The binder, a 68-residue minibinder, covered a surface of the DUF3223 domain-containing protein from Enterobacterales made up of several strands and the loops and helices around them. Hydrophobic side chains lay there among charged groups and exposed backbone. All structures and binding outcomes described here were computed, and none was measured experimentally.

Target sequence: MVYIVADKFYSTKEEIKIEAQRILNKSVMGSKIEGDDYLFLLSLFQNHSEWENKSKGGFSEIITGKASHGTTCFYLKKERNLEDISFIHAIKCLKPKKE

Starting binder sequence: SEEEEEEAATPANRARERRIILEWIREQIAAGNAEEVLEIGRMLLQQVENGKVPKGDRQSLDEEDEDQ

The predicted pose of the binder on its target:
């Protein structure tokens, strides 16, 4: 039983959480996520139960920004606003696959 | 009705969040940064002023997910 994110295999959801957290921690507020990190997050977030609603109308980037209590989170950057999106929730929505 | 949500919405917390983002914006202007970076600052300020700052990802994978 494995999980697949951006064409990579993970044995556990915790491994995926560690990777998403790594990307968040190295990012500076307002920073654009690029390269393989972007592909990882894009693939992961498509599993989010609200992905259709959060991504509707399109978005140009995934960035990091301020969240409550001095923390940070990921956002979909849209033309006029930012739409926050939880990677913990997206991981909870992941379904395992054989092979 | 979580205590954390009520505390985060206090006028003092909102003012602190506003000040942090305003300081960051001033630094970006002084650095001569691109209009896009300043646009992100404006959007972050709008979230603070509208009381829509998200909780962030503080949950473990084992907890019931009631967040975004």
């Amino acid at each position: 039983m494995v999980y697949i994110v951006a064409d990579k295999f993970y044995s556990t959801k915790e491994e995926i959480k560690i990777e998403a957290q790594r990307i968040l921690n190295k990012s500076v507020m307002g920073s654009k996520i690029e390269g393989d990190d972007y592909l990882f997050l894009l693939s992961l977030f498509q599993n989010h139960s609200e992905w259709e609603n959060k991504s509707k109308g399109g978005f140009s980037e995934i960035i990091t920004g301020k969240a409550s209590h001095g923390t940070t989170c990921f956002y979909l950057k849209k033309e006029r606003n930012l739409e926050d999106i939880s990677f913990i929730h997206a991981i909870k929505c992941l379904k395992p696959k054989k092979e | 009705s979580e205590e954390e949500e009520e505390e985060a919405a206090t006028p003092a917390n909102r003012a602190r969040e506003r000040r942090i983002i305003l300081e960051w914006i001033r630094e970006q202007i002084a650095a001569g940064n691109a209009e896009e970076v300043l646009e992100i600052g404006r959007m972050l300020l709008q979230q603070v002023e509208n009381g829509k700052v998200p909780k962030g990802d503080r949950q473990s994978l084992d907890e019931e997910d009631e967040d975004q």

In the starting model, W24 of the binder's first helix rested on target M29. From the second helix, I40 met target I63 and K77, M43 and L44 met target L82, and Q47 hydrogen-bonded to target Y75. In the following loop, P54 paired its backbone with that of target S68. Each candidate was made from, and compared with, the best design so far.

With E5D, the binder was predicted to hold the target about as firmly as before. The mutation shortened an acidic side chain in the binder's N-terminal loop, and neither version made a persistent contact with the target in this pose. The starting design was retained.

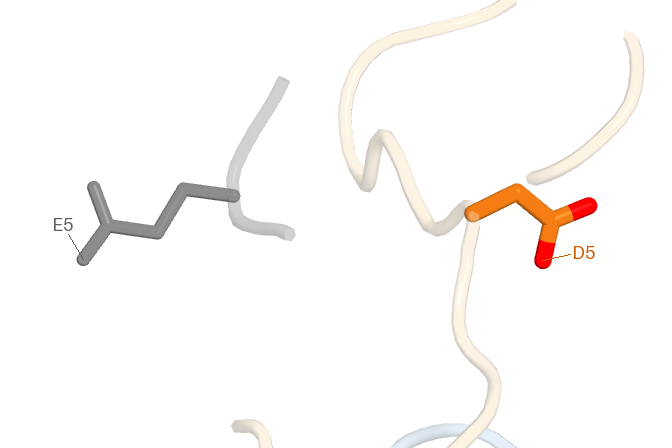
E5D is shown with the old binder superposed on the new pose, the old side chain gray and the new one orange; target residues, blue in other close-ups, are too distant to appear. Each close-up shows one of several predicted models, with close polar atoms joined by dashes; the text counts only contacts that most of the models share.

Together, E23D and M43L made the modelled interaction stronger. Binder position 23, in the first helix, had no lasting target contact as either acid. In the second helix, leucine kept methionine's contacts with target N81 and L82 but not R80, while binder Q46 gained a hydrogen bond to the R80 backbone. The less flexible leucine may have seated the helix better, although neither mutation was tested alone. Both were carried forward.

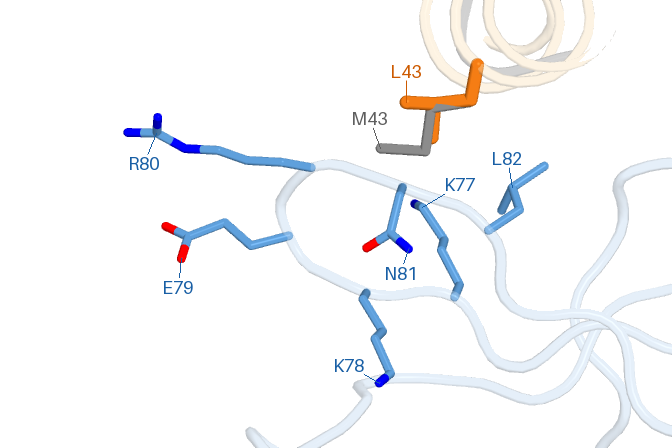
M43L is shown with target residues K77 through L82.

Swapping in K55T left a design expected to bind more weakly. This binder loop residue only grazed target A67 and S68 as lysine, and those two plus T71 as threonine. Elsewhere, binder L43 gained contact with target R80, but binder E17 lost target S68. A β-branched residue may have suited the loop's conformation less well, and it was not kept.

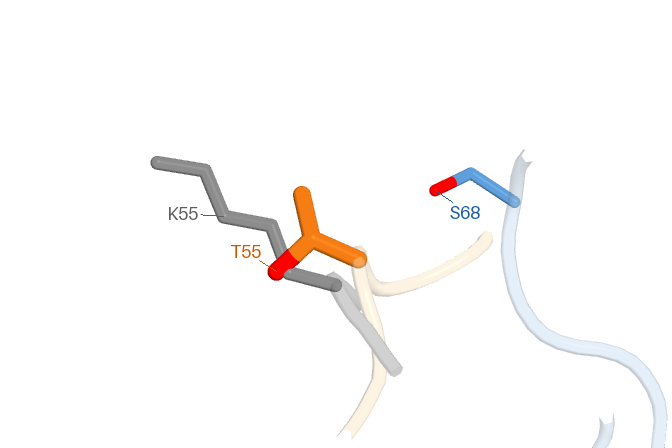
K55T is shown beside target S68.

The next candidate, E66P, lowered the predicted affinity and was discarded. Neither residue engaged the target steadily from this position in the binder's C-terminal tail, yet the hydrogen bond from binder Q46 to the target R80 backbone disappeared. Proline restricts the backbone, but the local contacts did not explain this distant effect.

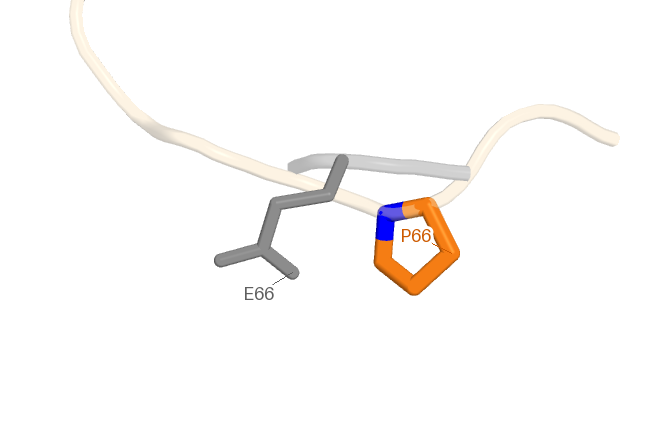
E66P is shown, with no target residue near enough to draw.

Q47Y with P54Y appeared to diminish the computed affinity greatly. Binder Q47, in the second helix, had lain against target Y75, while loop residue P54 had touched target A67, Y75 and D84 and bonded to the S68 backbone. The candidate could not be placed reliably on the target. Two tyrosines may have crowded the area around Y75, but their effects could not be separated, and both were dropped.

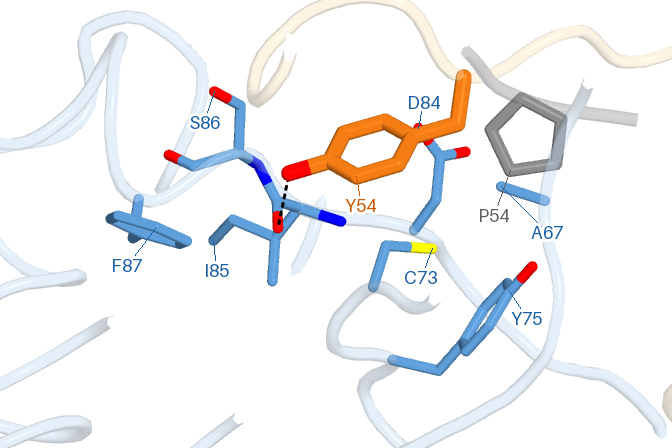
P54Y is shown with target residues including A67, C73, Y75 and D84.

With L43Y, the binder was predicted to hold the target far less firmly. Leucine in the second helix had fitted against target N81 and L82, whereas tyrosine yielded no dependable pose. Since both methionine and leucine had been accommodated, the site probably suited an aliphatic chain better than a large ring with a polar tip. L43 stayed.

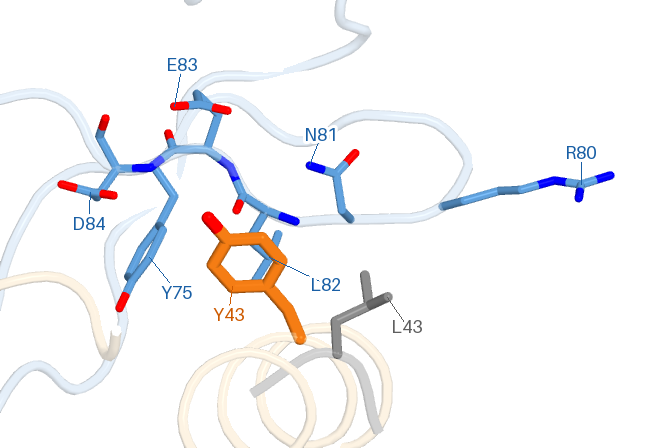
L43Y is superposed on the earlier design's pose, with target Y75 and R80 through D84.

Relative to the best design so far, E17M strengthened the predicted interaction. Glutamate in the first helix had contacted target S68 and hydrogen-bonded to the H69 backbone; methionine instead lay against A67 and S68, suggesting that this strand favored a nonpolar partner. The pose shifted, and binder V53 and P54 left target A67 while binder L61 left target K13. Binder E5 gained a hydrogen bond to target H48 and a salt bridge with target K54, despite nearing the like-charged D84, so part of the benefit may have been indirect. E17M was carried forward.

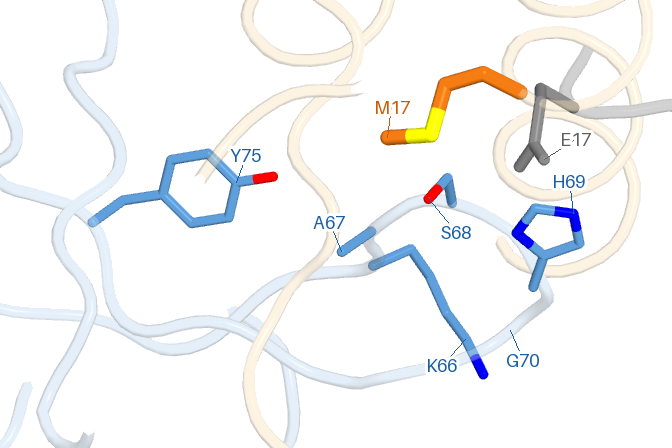
E17M is shown with target K66 through G70 and Y75.

Introducing W24F gave a much weaker binder in the calculations. Tryptophan in the first helix had spanned target M29 and K66, but phenylalanine reached only M29. The larger indole was probably needed to cover both the methionine and the aliphatic stem of the lysine. W24 was retained.

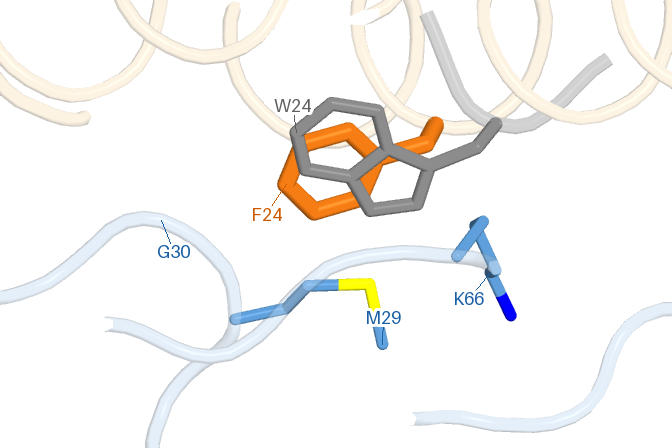
W24F is shown with target M29, G30 and K66.

For I40W combined with K55Q, the predicted affinity fell sharply. Isoleucine in the second helix had sat on target I63 and K77; tryptophan kept I63, lost K77 and spread onto G30, G65 and L82. At binder loop position 55, a backbone hydrogen bond to target T71 gave way to glancing contacts. The pose moved and binder E5 lost its polar interactions, perhaps because the bulky ring displaced the helix, although K55Q may also have contributed. Neither mutation was kept.

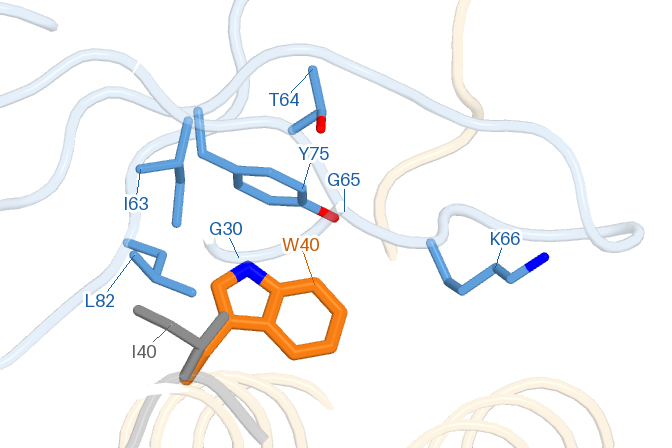
I40W is shown with target residues including G30, I63, G65 and L82.

R58F seemed to reduce the modelled affinity and was set aside. Arginine in the binder's C-terminal loop had only brushed target Q21 and L24, and phenylalanine found no stable partner. New contacts from binder M17 to target K66, and from binder L61 to target K13 and I91, did not compensate. Leaving a hydrophobic ring without a surface to cover may have been unfavorable.

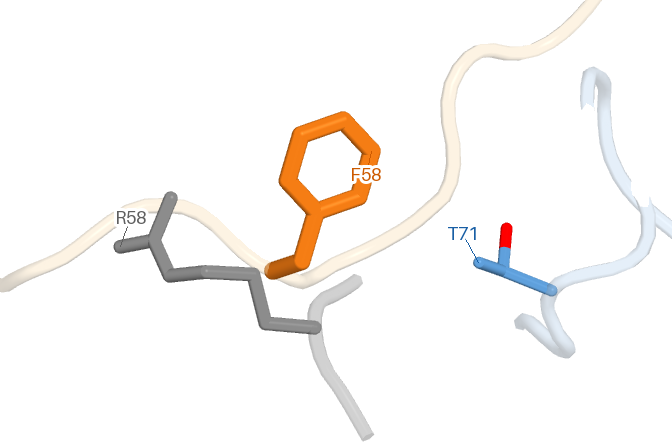
R58F is shown near target T71.

With I21P, the binder's computed grip on the target was far looser. Isoleucine had made only marginal contact with target K66, yet the proline candidate had no trustworthy placement. Proline lacks the amide hydrogen that a helix requires, so it probably disturbed the first helix between binder M17 and W24. The mutation was rejected.

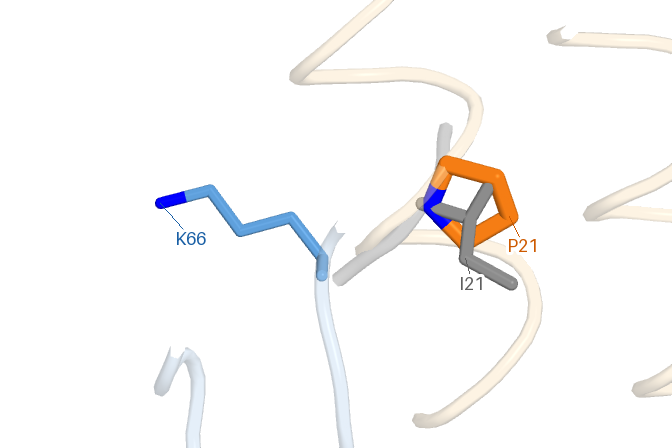
I21P is shown near target K66.

Compared with the best design so far, E6D made the predicted interaction weaker and was not adopted. Shortening this N-terminal loop residue removed a close approach to the like-charged target D84. However, the pose shifted and binder E5 lost target H48 and K54. That loss may have outweighed new contacts from binder M17 to target K66 and from binder P54 to target A67 and C73.

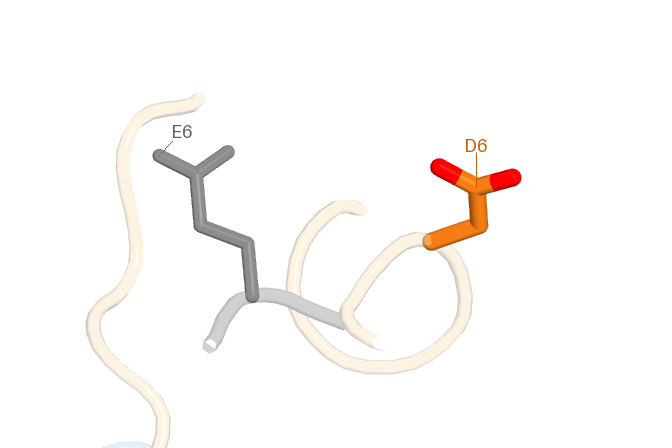
E6D is shown with the old binder superposed on the new pose and no target residue within drawing range.

Substituting Q47M produced a stronger predicted binder. This second-helix position exchanged a hydrogen bond to target Y75 for nonpolar contact with the same residue. Methionine is similar to glutamine in length, costs less to remove from water and associates well with aromatic rings, which plausibly explained the gain. This candidate became the best design so far.

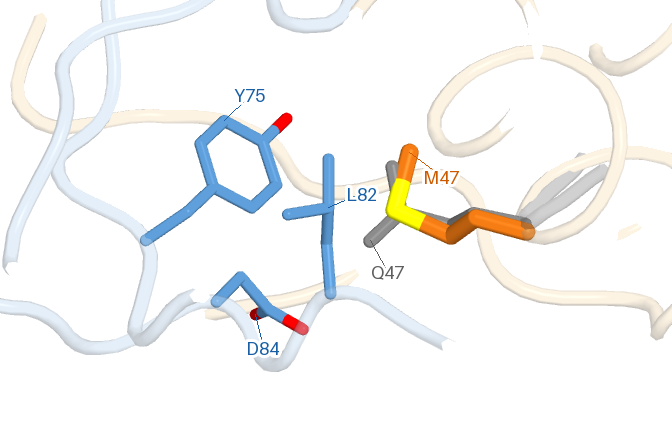
Q47M is shown with target Y75, L82 and D84.

When W24L and D67R were introduced together, the expected affinity dropped steeply. Leucine in the first helix retained target M29 and K66 but lost G30, while binder tail position 67 had no regular partner before or after. The pose changed, adding some helix contacts but separating binder E5 from target H48 and S86. The earlier W24F result pointed to the loss of tryptophan as the likelier cause, without excluding D67R. Both were discarded.

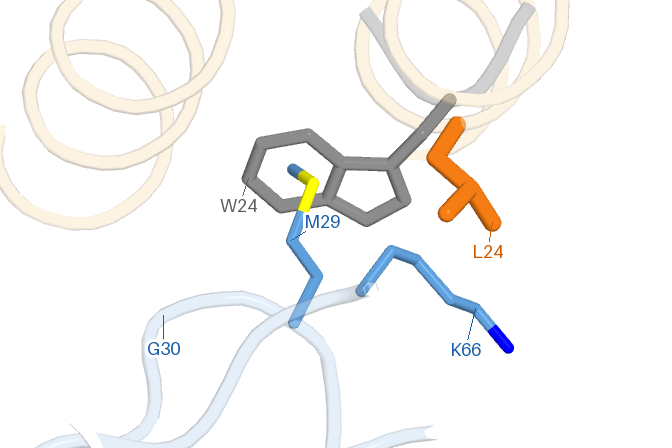
W24L is shown with target M29, G30 and K66.

P54T with R58Y appeared to weaken predicted binding greatly. In the binder loop, threonine preserved the backbone pairing with target S68 and the contact with D84, but lost another hydrogen bond to S68 and traded Y75 for A67 and C73. Tyrosine only skimmed target T71, where arginine had rested, and binder E5 again lost target H48 and S86. Proline's rigidity may have mattered, though an aromatic residue at position 58 had already fared poorly alone. The pair was not kept.

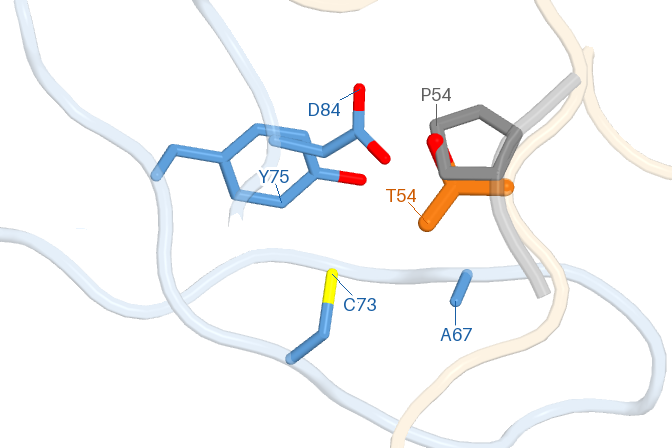
P54T is shown with target A67, C73, Y75 and D84.

With K52R, the binder held the target about as firmly in the model. Both residues formed salt bridges from the binder loop to target E83 and D84, suggesting that either positive group served this acidic patch. Arginine also approached the like-charged target K54, and binder I20 lost target G70. Lysine was retained.

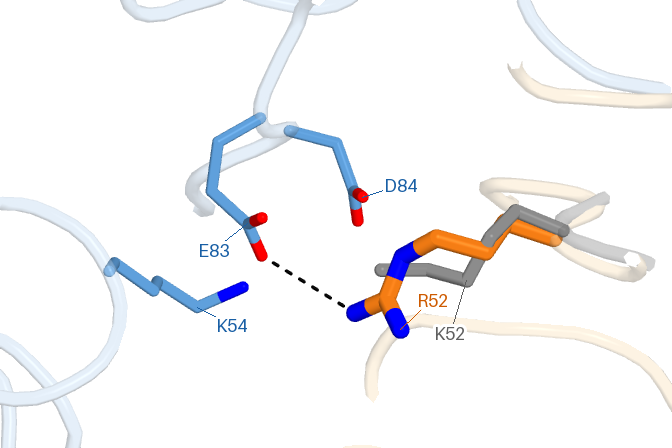
K52R is shown with target K54, E83 and D84.

Q28V made the computed interaction neither appreciably stronger nor weaker. Neither side chain at this first-helix position engaged the target consistently, and a lost contact between binder L43 and target R80 had little apparent cost. The best design so far was unchanged.

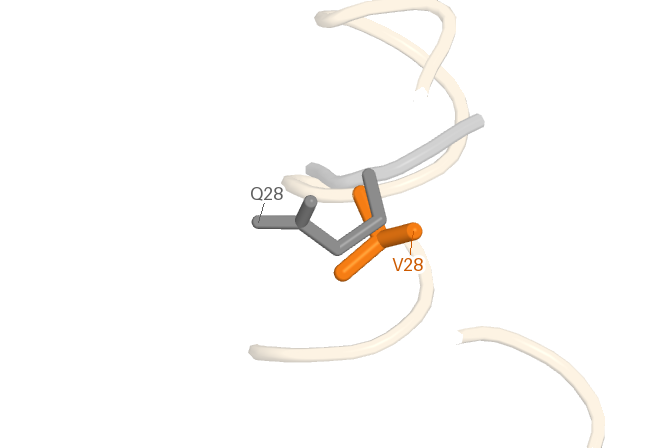
Q28V is shown, with no target residue close enough to include.

Swapping in I40H left a binder predicted to be much weaker, and it was rejected. Histidine in the second helix maintained isoleucine's contacts with target I63 and K77 and added hydrogen bonds to K77 and the G30 backbone. Binder E7 gained target H69, but binder E5 lost target H48 and S86. The new bonds may not have repaid the cost of placing a polar ring on a largely aliphatic surface.

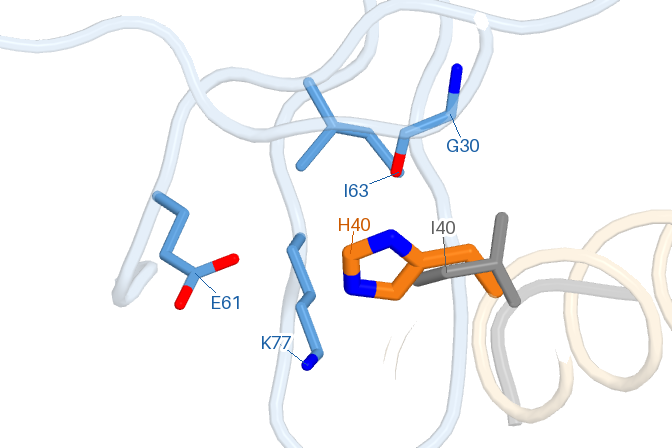
I40H is shown with target G30, E61, I63 and K77.

In the candidate carrying I20L and P54N, the modelled affinity was greatly lowered. Binder I20, in the first helix, had covered target K66, S68, H69 and G70, while loop residue P54 had bonded to target S68 and rested on Y75 and D84. No reliable pose emerged, so new contacts could not be assigned. Altered shape at position 20, greater flexibility at position 54, or both may have been responsible. Neither was carried forward.

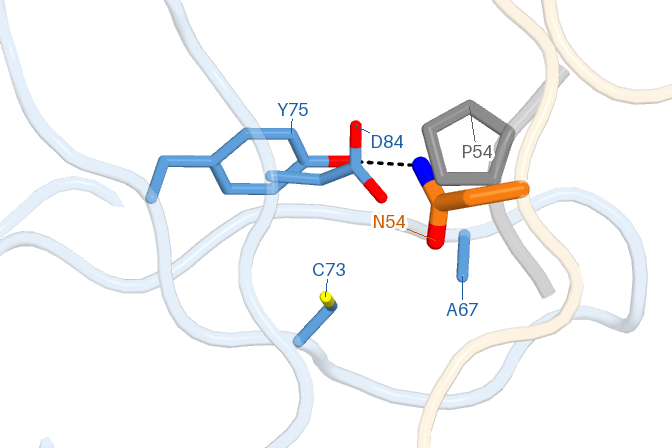
P54N is shown with target A67, C73, Y75 and D84.

The best design overall contained E17M, E23D, M43L and Q47M. It was predicted to bind far better than the starting design, and its interface was modelled with confidence.

Final binder sequence: SEEEEEEAATPANRARMRRIILDWIREQIAAGNAEEVLEIGRLLLQMVENGKVPKGDRQSLDEEDEDQ

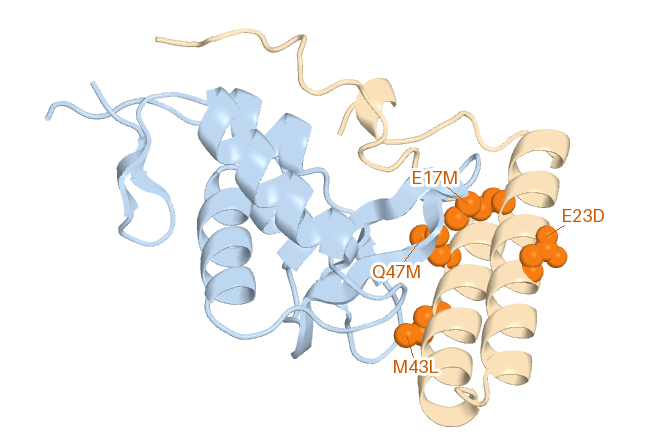
The whole final complex is shown with the target pale blue, the binder pale orange and the side chains that differ from the start as orange spheres.

The predictions favored a binder whose helices presented closely fitting nonpolar side chains. The clearest gains came from methionine at binder position 17, against target A67 and S68, and at position 47, against target Y75. Position 24 was best served by tryptophan over target M29, G30 and K66, position 40 by isoleucine on target I63 and K77, and position 43 by an aliphatic residue such as leucine beside target L82. Binder I20 and P54 also appeared worth preserving around target S68, although they were changed only alongside other mutations.

Around this core, the favored model placed a positive residue at binder position 52 beside target E83 and D84, hydrogen-bonded binder D57 to target T72, S86 and F87, and set binder E5 against target H48 and K54. The predictions argued against rings at binder positions 40 and 43, a smaller residue at 24, proline at 21 or 66, aspartate at 6, threonine at 55 and phenylalanine at 58. They favored side chains that matched the size and polarity of each patch over those that merely added contacts.